# Mutating a minibinder against Clostridium shikimate kinase

The target is shikimate kinase from Clostridium: MLYVFMGPSCSGKSSTAKELKKLTDVQIYTGKDYLRMAKDESSAWGIFEEKLKEASSSKDLNSQSIVYIISEKKEISKLKLIDAITINFTADAEIIKSRFAQRMNGVLPKPVENMIEKQLTEWKDINAKLHVDTSNNNAKGIAQKVYDLALME

The starting binder is a 76-residue minibinder: MTREERAVEEIRRRLRALMARYAPEEPENGGAAPDDEERQDLMSFLLEEMKEEHRARGLDLDESVNELFAEFFREQ

Here is the predicted structure of the unmutated complex.
């Protein structure tokens, strides 16, 4: 099974993916993790794309399932012909900023704050099979919803 | 060293320093370290900002910055 978690940075995607890993056998990849698969970017993507296609072609939730986490909207175009359970993550802007600052040694530089605001705008109105709001920190409950959705495929 | 090579070396040094300052593996306040997604996003944003700073000075570093991202990320 292929899951694609998409949305702004610090919108709860990674936390939900970790909870989903407790429910079903998944491998978690972030947007640039594939770069470790080869020295050449095109070759690295080719290796990773084949892994994504293998996961997508299986409906067995425990047959090498993948969660691919995307924070940059431009990465969606690379997945145009790959079928996936798509989940769009959002949270209130101030909650995302607070989460990022806690991870950034208590300081949120203004350029990083501007990046977060840009991401919130870029991800507005995205199409997905499921839309979730993590403002209230319900990673376990959201992971259960994703798992139940996958069982219905 | 070319002007481009000097700029890329400066960006590499600045990125390493900024990542250590804003995303240390051992946060001073005892909080959790940033995860891989948070680190990737911060690196990508900082490199984009530095790239645009040099573009304003007449240097197009798009390809060099993409390569630097891949290099730095693989070292971690």
């Amino acid at each position: 099974m292929l899951y694609v978690f998409m949305g702004p940075s610090c919108s709860g995607k990674s936390s939900t993916a970790k909870e989903l890993k407790k429910l079903t056998d998944v491998q978690i990849y972030t947007g640039k993790d594939y770069l470790r698969m080869a020295k050449d970017e095109s070759s690295a993507w080719g290796i990773f794309e084949e892994k994504l296609k293998e996961a997508s072609s299986s409906k067995d939730l425990n047959s090498q399932s993948i969660v691919y986490i995307i924070s940059e909207k431009k990465e969606i175009s690379k997945l145009k012909l790959i079928d996936a359970i798509t989940i769009n993550f959002t949270a209130d802007a101030e909650i995302i900023k607070s989460r990022f600052a806690q991870r950034m040694n208590g300081v949120l530089p203004k350029p990083v704050e501007n990046m977060i605001e840009k991401q919130l705008t870029e991800w507005k109105d995205i199409n997905a099979k499921l839309h979730v709001d993590t403002s209230n920190n319900n990673a376990k409950g959201i992971a259960q919803k994703v798992y139940d959705l996958a069982l219905m495929e | 060293m070319t002007r481009e090579e000097r700029a890329v070396e400066e960006i590499r040094r600045r990125l390493r320093a900024l990542m250590a300052r804003y995303a240390p593996e051992e946060p001073e306040n005892g909080g959790a370290a940033p995860d891989d997604e948070e680190r990737q996003d911060l690196m990508s944003f900082l490199l984009e900002e530095m790239k645009e700073e040099h573009r304003a000075r007449g240097l197009d570093l798009d390809e060099s910055v993409n390569e630097l991202f891949a290099e730095f990320f693989r070292e971690q």

The binder's second helix lies across the site, with its acidic residues near the target's S9, K13, S71 and R103 and its nonpolar ones near M104, V112 and M115. Its third helix meets target residues K32 to K39, while its first helix and the following loop reach N105 to P109. All structures and binding outcomes here are computed, not measured. Each variant is built on, and compared with, the best design so far, called the template.

1. F69L shrinks a helix 3 ring that rests against the target's K32 and L35. With this mutation, the predicted association seems to hold. Leucine reaches only K32, suggesting that the contact with L35 is dispensable. The template stays.

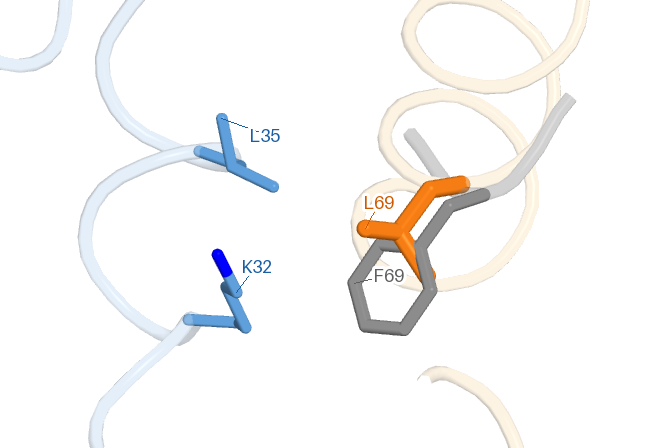
F69L beside target K32 and L35, with the old side chain gray, the new one orange and target residues blue. Here and below, any dashes link polar atoms that lie close in one sampled model; the text goes by what most predictions agree on, which may be fewer bonds.

2. D41L replaces a helix 2 aspartate that hydrogen-bonds to the target's S9 and S71. Predicted affinity falls, and the mutation is dropped. The variant has no reliable modelled placement, so its contacts are uncertain, but leucine cannot hydrogen-bond to serine hydroxyls, which probably matters.

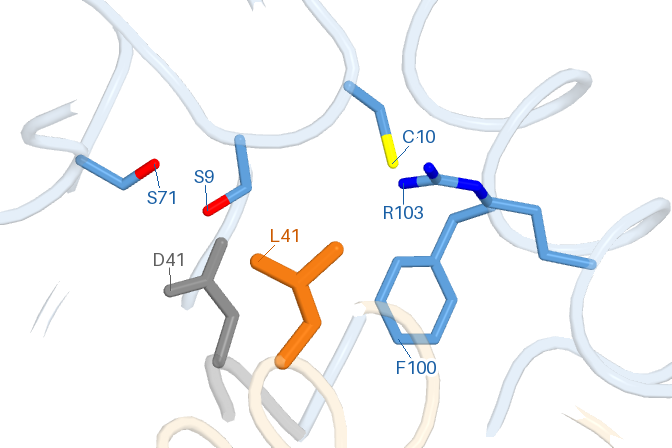
D41L with target S9, C10, S71, F100 and R103.

3. F73R puts a charge in place of a helix 3 ring lying against the target's K32, D33 and R36. The variant shows essentially unchanged predicted binding and is not kept. Arginine forms a salt bridge with D33 but sits near the positive R36, so attraction and repulsion may cancel.

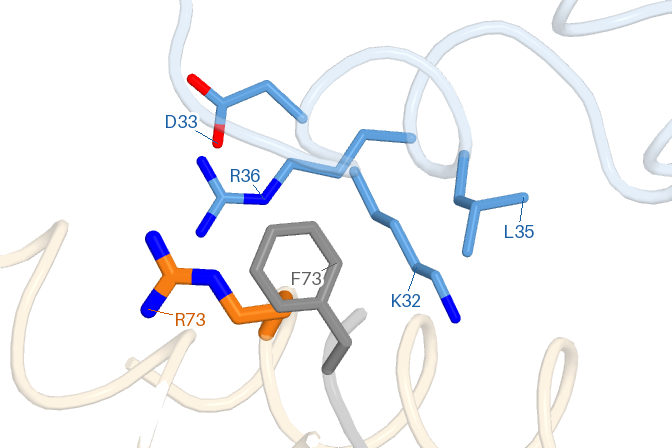
F73R with target K32, D33, L35 and R36.

4. F73L swaps the same ring for a smaller nonpolar group. Here, predicted binding gets better, and the variant becomes the template. Leucine still touches the target's K32 and R36, and trades D33 for L35. A compact side chain plausibly fits well between L35 and the hydrocarbon stems of the two basic residues.

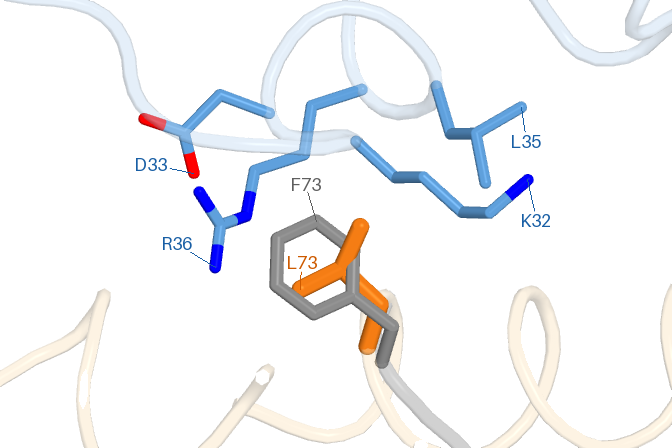
F73L with target K32, D33, L35 and R36.

5. D41E lengthens by one carbon the acid that bonds to the target's S9 and S71. The interface is predicted to bind worse, so aspartate stays. Glutamate keeps the S9 hydrogen bond, loses the one to S71 and pairs with target K13, while binder E37 loses its own links to K13 and S71. The extra reach appears to disrupt a shared polar network.

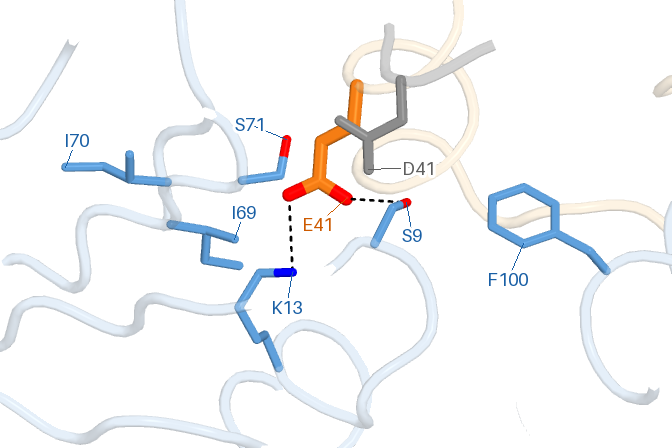
D41E with target S9, K13, I69, I70, S71 and F100.

6. A33Q, E38D, D41W and S44N come together. Binder A33 grazes target R103, E38 forms a salt bridge with it, D41 holds the serines, and S44 hydrogen-bonds to target E72. The predicted association deteriorates sharply, and the set is discarded. D38 retains the salt bridge, N44 loses its bond, and W41 spreads over the target's F100, V112 and M115 without bonding to either serine. That loss is a likely cause, though no mutation is isolated.

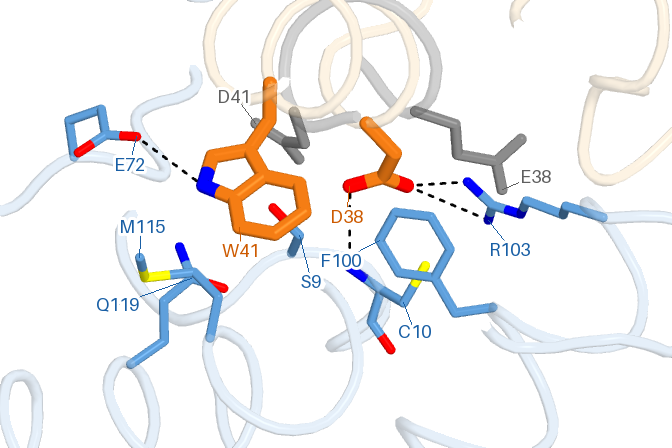
D41W and E38D with target S9, C10, E72, F100, R103, M115 and Q119.

7. D35V removes a binder loop acid that pairs with the target's K18. Predicted affinity falls, and the template stands. Valine touches target T30 instead, and the binder shifts, with its Y22 leaving target P109 for R103. The lost charge may have helped position the loop.

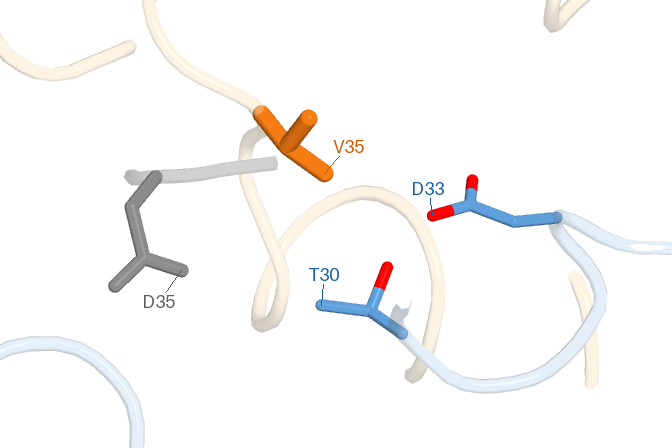
D35V with target T30 and D33, the old binder overlaid on the new pose.

8. L73D puts an acid where leucine nestles among the target's K32, L35 and R36. The variant shows poorer predicted binding and is set aside. Aspartate pairs with R36, but it approaches the target's negative D33 and gives up the nonpolar contacts, apparently a poor exchange.

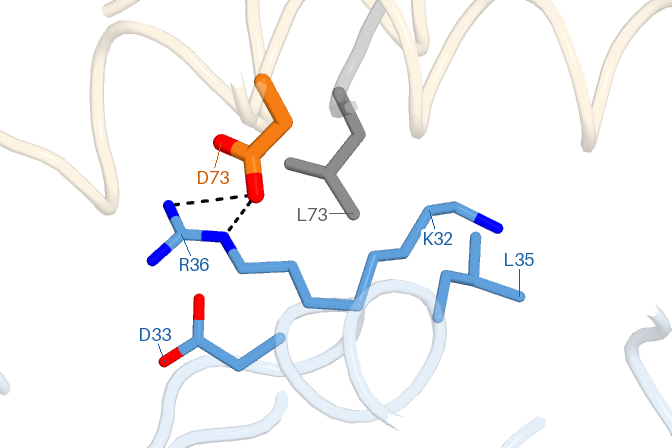
L73D with target K32, D33, L35 and R36.

9. Y22F, P34R, E37R and R74K are combined. Binder Y22 touches target M104 and P109, P34 touches R103, E37 bonds to K13, S14 and S71, and R74 bonds to the backbone of L35, A38 and K39. Modelled binding gets worse, and none is kept. The binder shifts, its R34 and K74 find no stable partner, and R37 merely touches target T30. Reversing the charge beside K13 is one plausible cause among several.

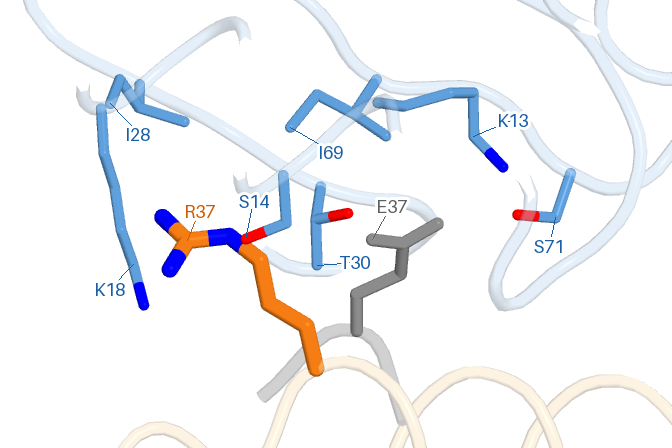
E37R with target K13, S14, K18, T30, I69 and S71.

10. E48D shortens a helix 2 acid that leans on the target's M115. The interface is predicted to bind about as before, leaving the template in place. Aspartate leaves M115 and sits between the target's K74 and E72, where a new salt bridge may be offset by repulsion.

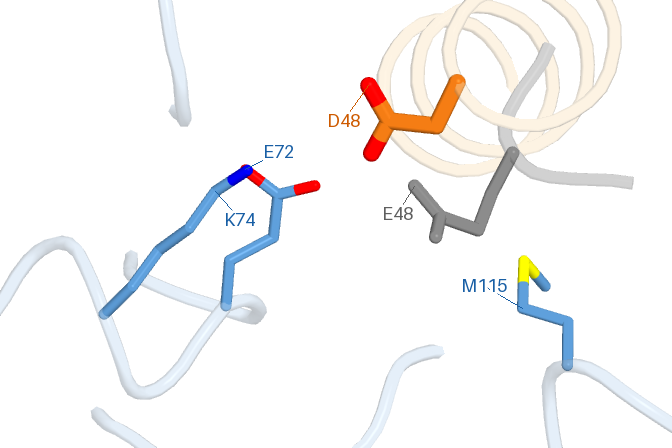
E48D with target E72, K74 and M115.

11. L73K places a positive charge at the leucine touching the target's K32, L35 and R36. The predicted association seems to deteriorate, so leucine stays. Lysine pairs with target D33 but lies near R36 and loses the nonpolar contacts. Either charge apparently meets a repelling neighbour here.

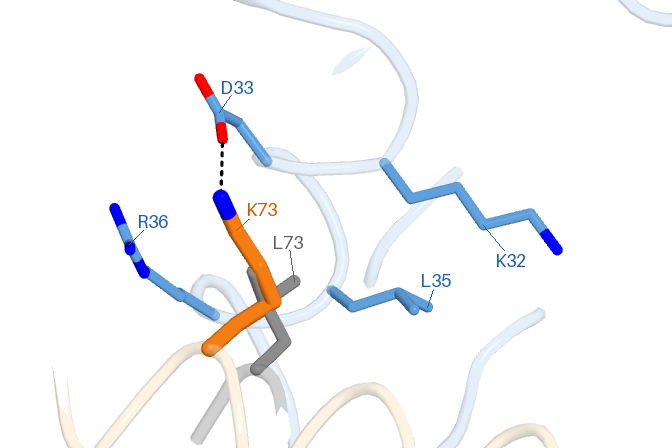
L73K with target K32, D33, L35 and R36.

12. P27S, E28V, E37P and D41V alter two loop residues that skim target N105 and the two acids serving K13 and the serines. Predicted affinity falls steeply, and the set is dropped. The binder shifts, with P37 touching only target T30 and V41 only E72. Losing the polar network probably contributes, and proline may also strain the helix, but the effects cannot be separated.

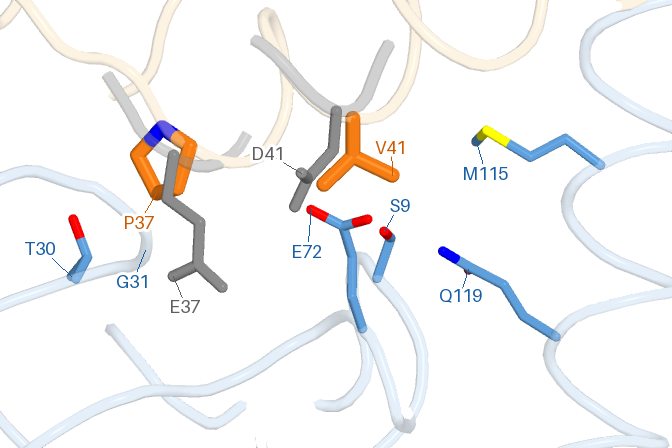
E37P and D41V with target S9, T30, G31, E72, M115 and Q119, the old binder overlaid on the new pose.

13. R21E, D36S, F45L and L73K come together. Binder R21 and D36 only brush target N105 and T30, F45 contacts S9, F100, V112, M115 and Q119, and L73 sits by L35. The variant shows much poorer predicted binding and is discarded. L45 touches target P111, V112 and M115, and K73 again lies near R36. L73K is unfavorable alone, but the contacts do not explain the larger drop.

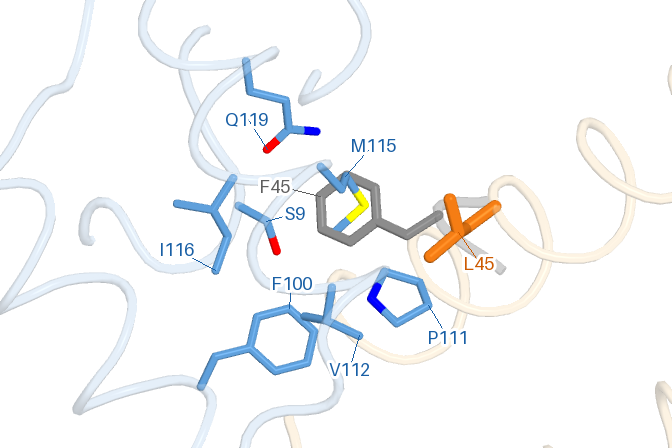
F45L with target S9, F100, P111, V112, M115 and Q119.

14. F45V trims that broadly contacting helix 2 ring, with no accompanying mutation. Predicted binding gets better, and this becomes the template. Valine touches just the target's P111 and M115, while binder D41 now reaches M115 and F69 regains L35. Less bulk may let the helix seat more comfortably, although the contacts alone do not establish why.

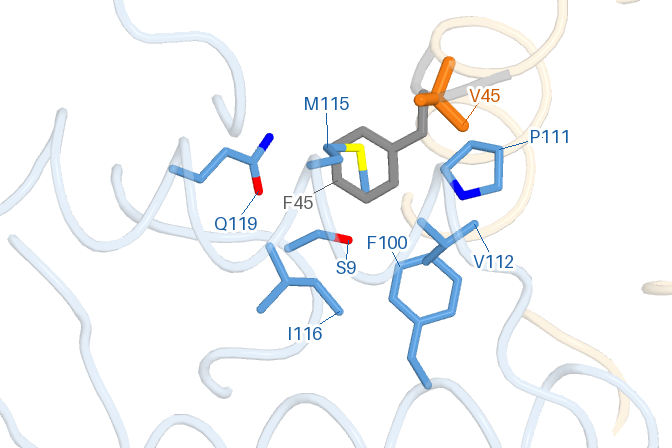
F45V with target S9, F100, P111, V112, M115 and Q119.

15. E63K reverses a helix 3 charge that has no lasting contact with the target. The interface is predicted to bind no differently, and the template stays. Lysine finds no partner either, as expected for a position away from the interface.

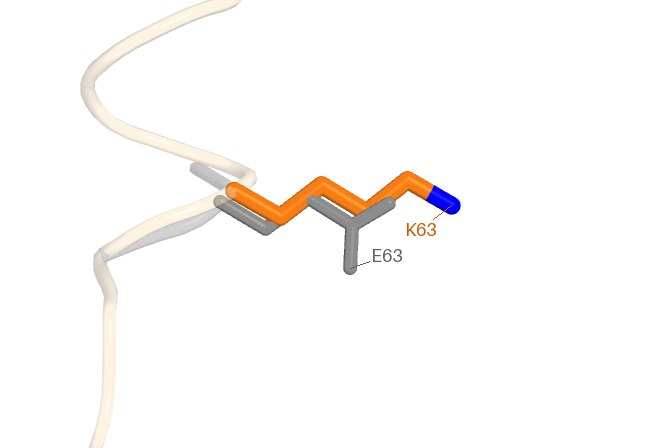
E63K, with no target residue near enough to draw.

16. Y22R, E28I, E37Q and L73W are combined. Binder Y22 lies on target M104, V107 and P109, E28 makes a backbone hydrogen bond to N105, E37 pairs with K13, and L73 touches K32, L35 and R36. The predicted association deteriorates greatly, and none is kept. R22 retains only M104, I28 loses the bond, and W73 leaves K32 and L35. Q37 still bonds to target S71 but cannot form the salt bridge. Any of these losses could contribute.

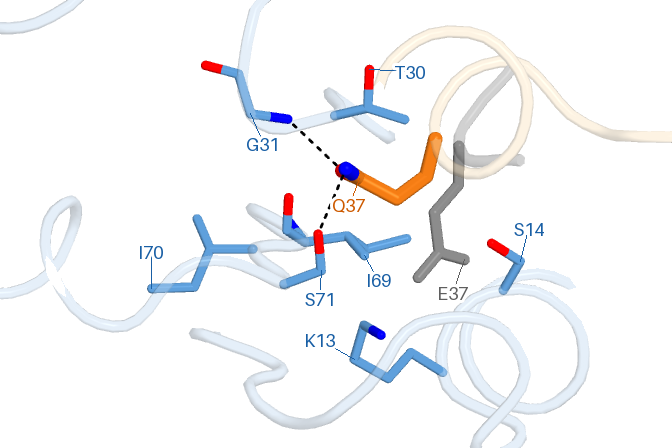
E37Q with target K13, S14, T30, G31, I69 and S71.

17. L42R introduces a charge at a helix 2 leucine resting on the target's M104. Predicted affinity falls sharply, so the mutation is dropped. Arginine still touches M104, but neighbouring binder D41 loses its hydrogen bond to target S71. A long, charged group probably suits this nonpolar patch poorly and disturbs the anchor next door.

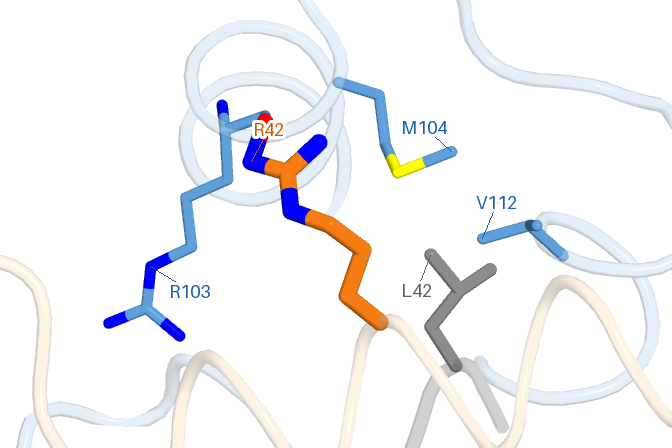
L42R with target R103, M104 and V112.

18. N66H changes a helix 3 residue with no stable target partner. The variant shows much the same predicted binding and is not adopted. Histidine hydrogen-bonds to the target's E41, but such a peripheral bond may do little more than replace one with water.

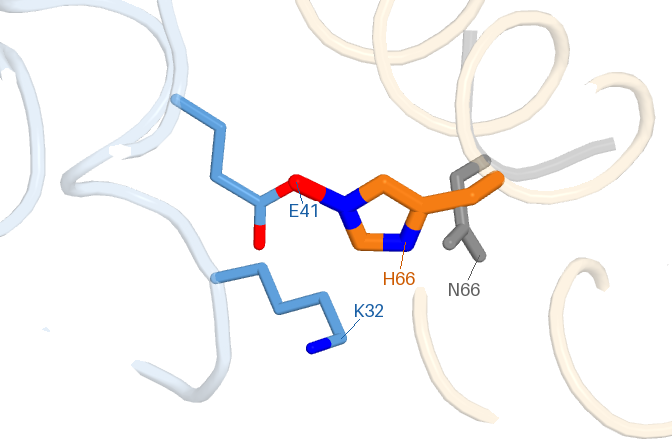
N66H with target K32 and E41.

19. N29T, A33P, P34M and L42V change three loop positions and one in helix 2. Binder N29 skims target Q102, N105 and G106, A33 and P34 lie by R103, and L42 rests on M104. Predicted binding gets better, and the set is carried forward. T29 hydrogen-bonds to the backbone of target Q102, M34 lies against F100 and M104, and V42 touches both M104 and V112. Better nonpolar coverage and a loop stiffened by proline may outweigh binder E37's lost bonds to S14 and S71, but no single mutation can be credited.

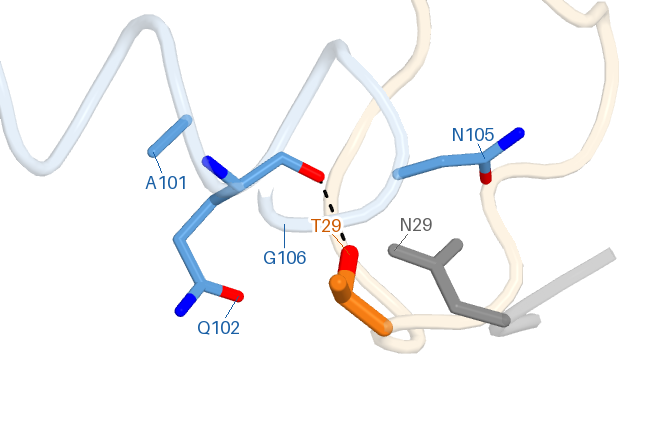
N29T with target A101, Q102, N105 and G106.

The best design carries N29T, A33P, P34M, L42V, F45V and F73L. It is predicted to bind far better than the start, with a confidently modelled interface: MTREERAVEEIRRRLRALMARYAPEEPETGGAPMDDEERQDVMSVLLEEMKEEHRARGLDLDESVNELFAEFLREQ

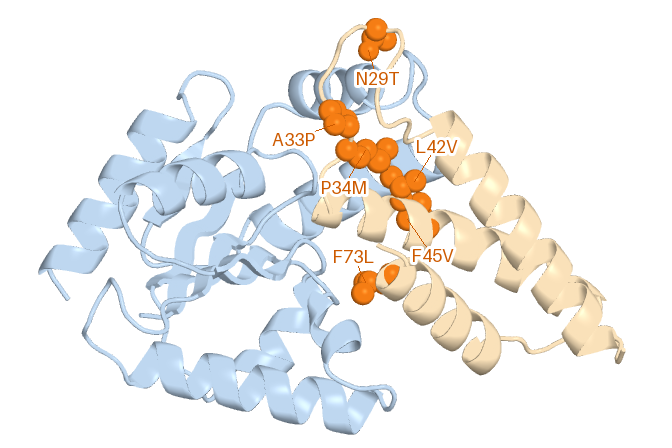
The whole final complex, with the target pale blue, the binder pale orange and side chains that differ from the start as orange spheres.

The predictions favor a polar anchor flanked by modestly sized nonpolar side chains. Binder position 41 is best served by aspartate, which bonds to target S9 and S71. The acids at 37 and 38 pair with target K13 and R103, though neither is tested alone, and aspartate is preferred to valine at 35. Binder R74 holds the target backbone around L35 to K39, and Y22 covers M104 and P109.

Among the nonpolar positions, the predictions favor valine over phenylalanine at 45, facing target P111 and M115, and leucine at 73, beside R36. Leucine or valine suits 42, against M104. Threonine at 29, proline at 33 and methionine at 34 are supported only as a group with V42. The changes tried at 48, 63, 66 and 69 matter little. The predictions argue against a longer or nonpolar residue at 41, arginine at 42, and either charge at 73, where the target's mixed charges seem to cancel the benefit of a salt bridge.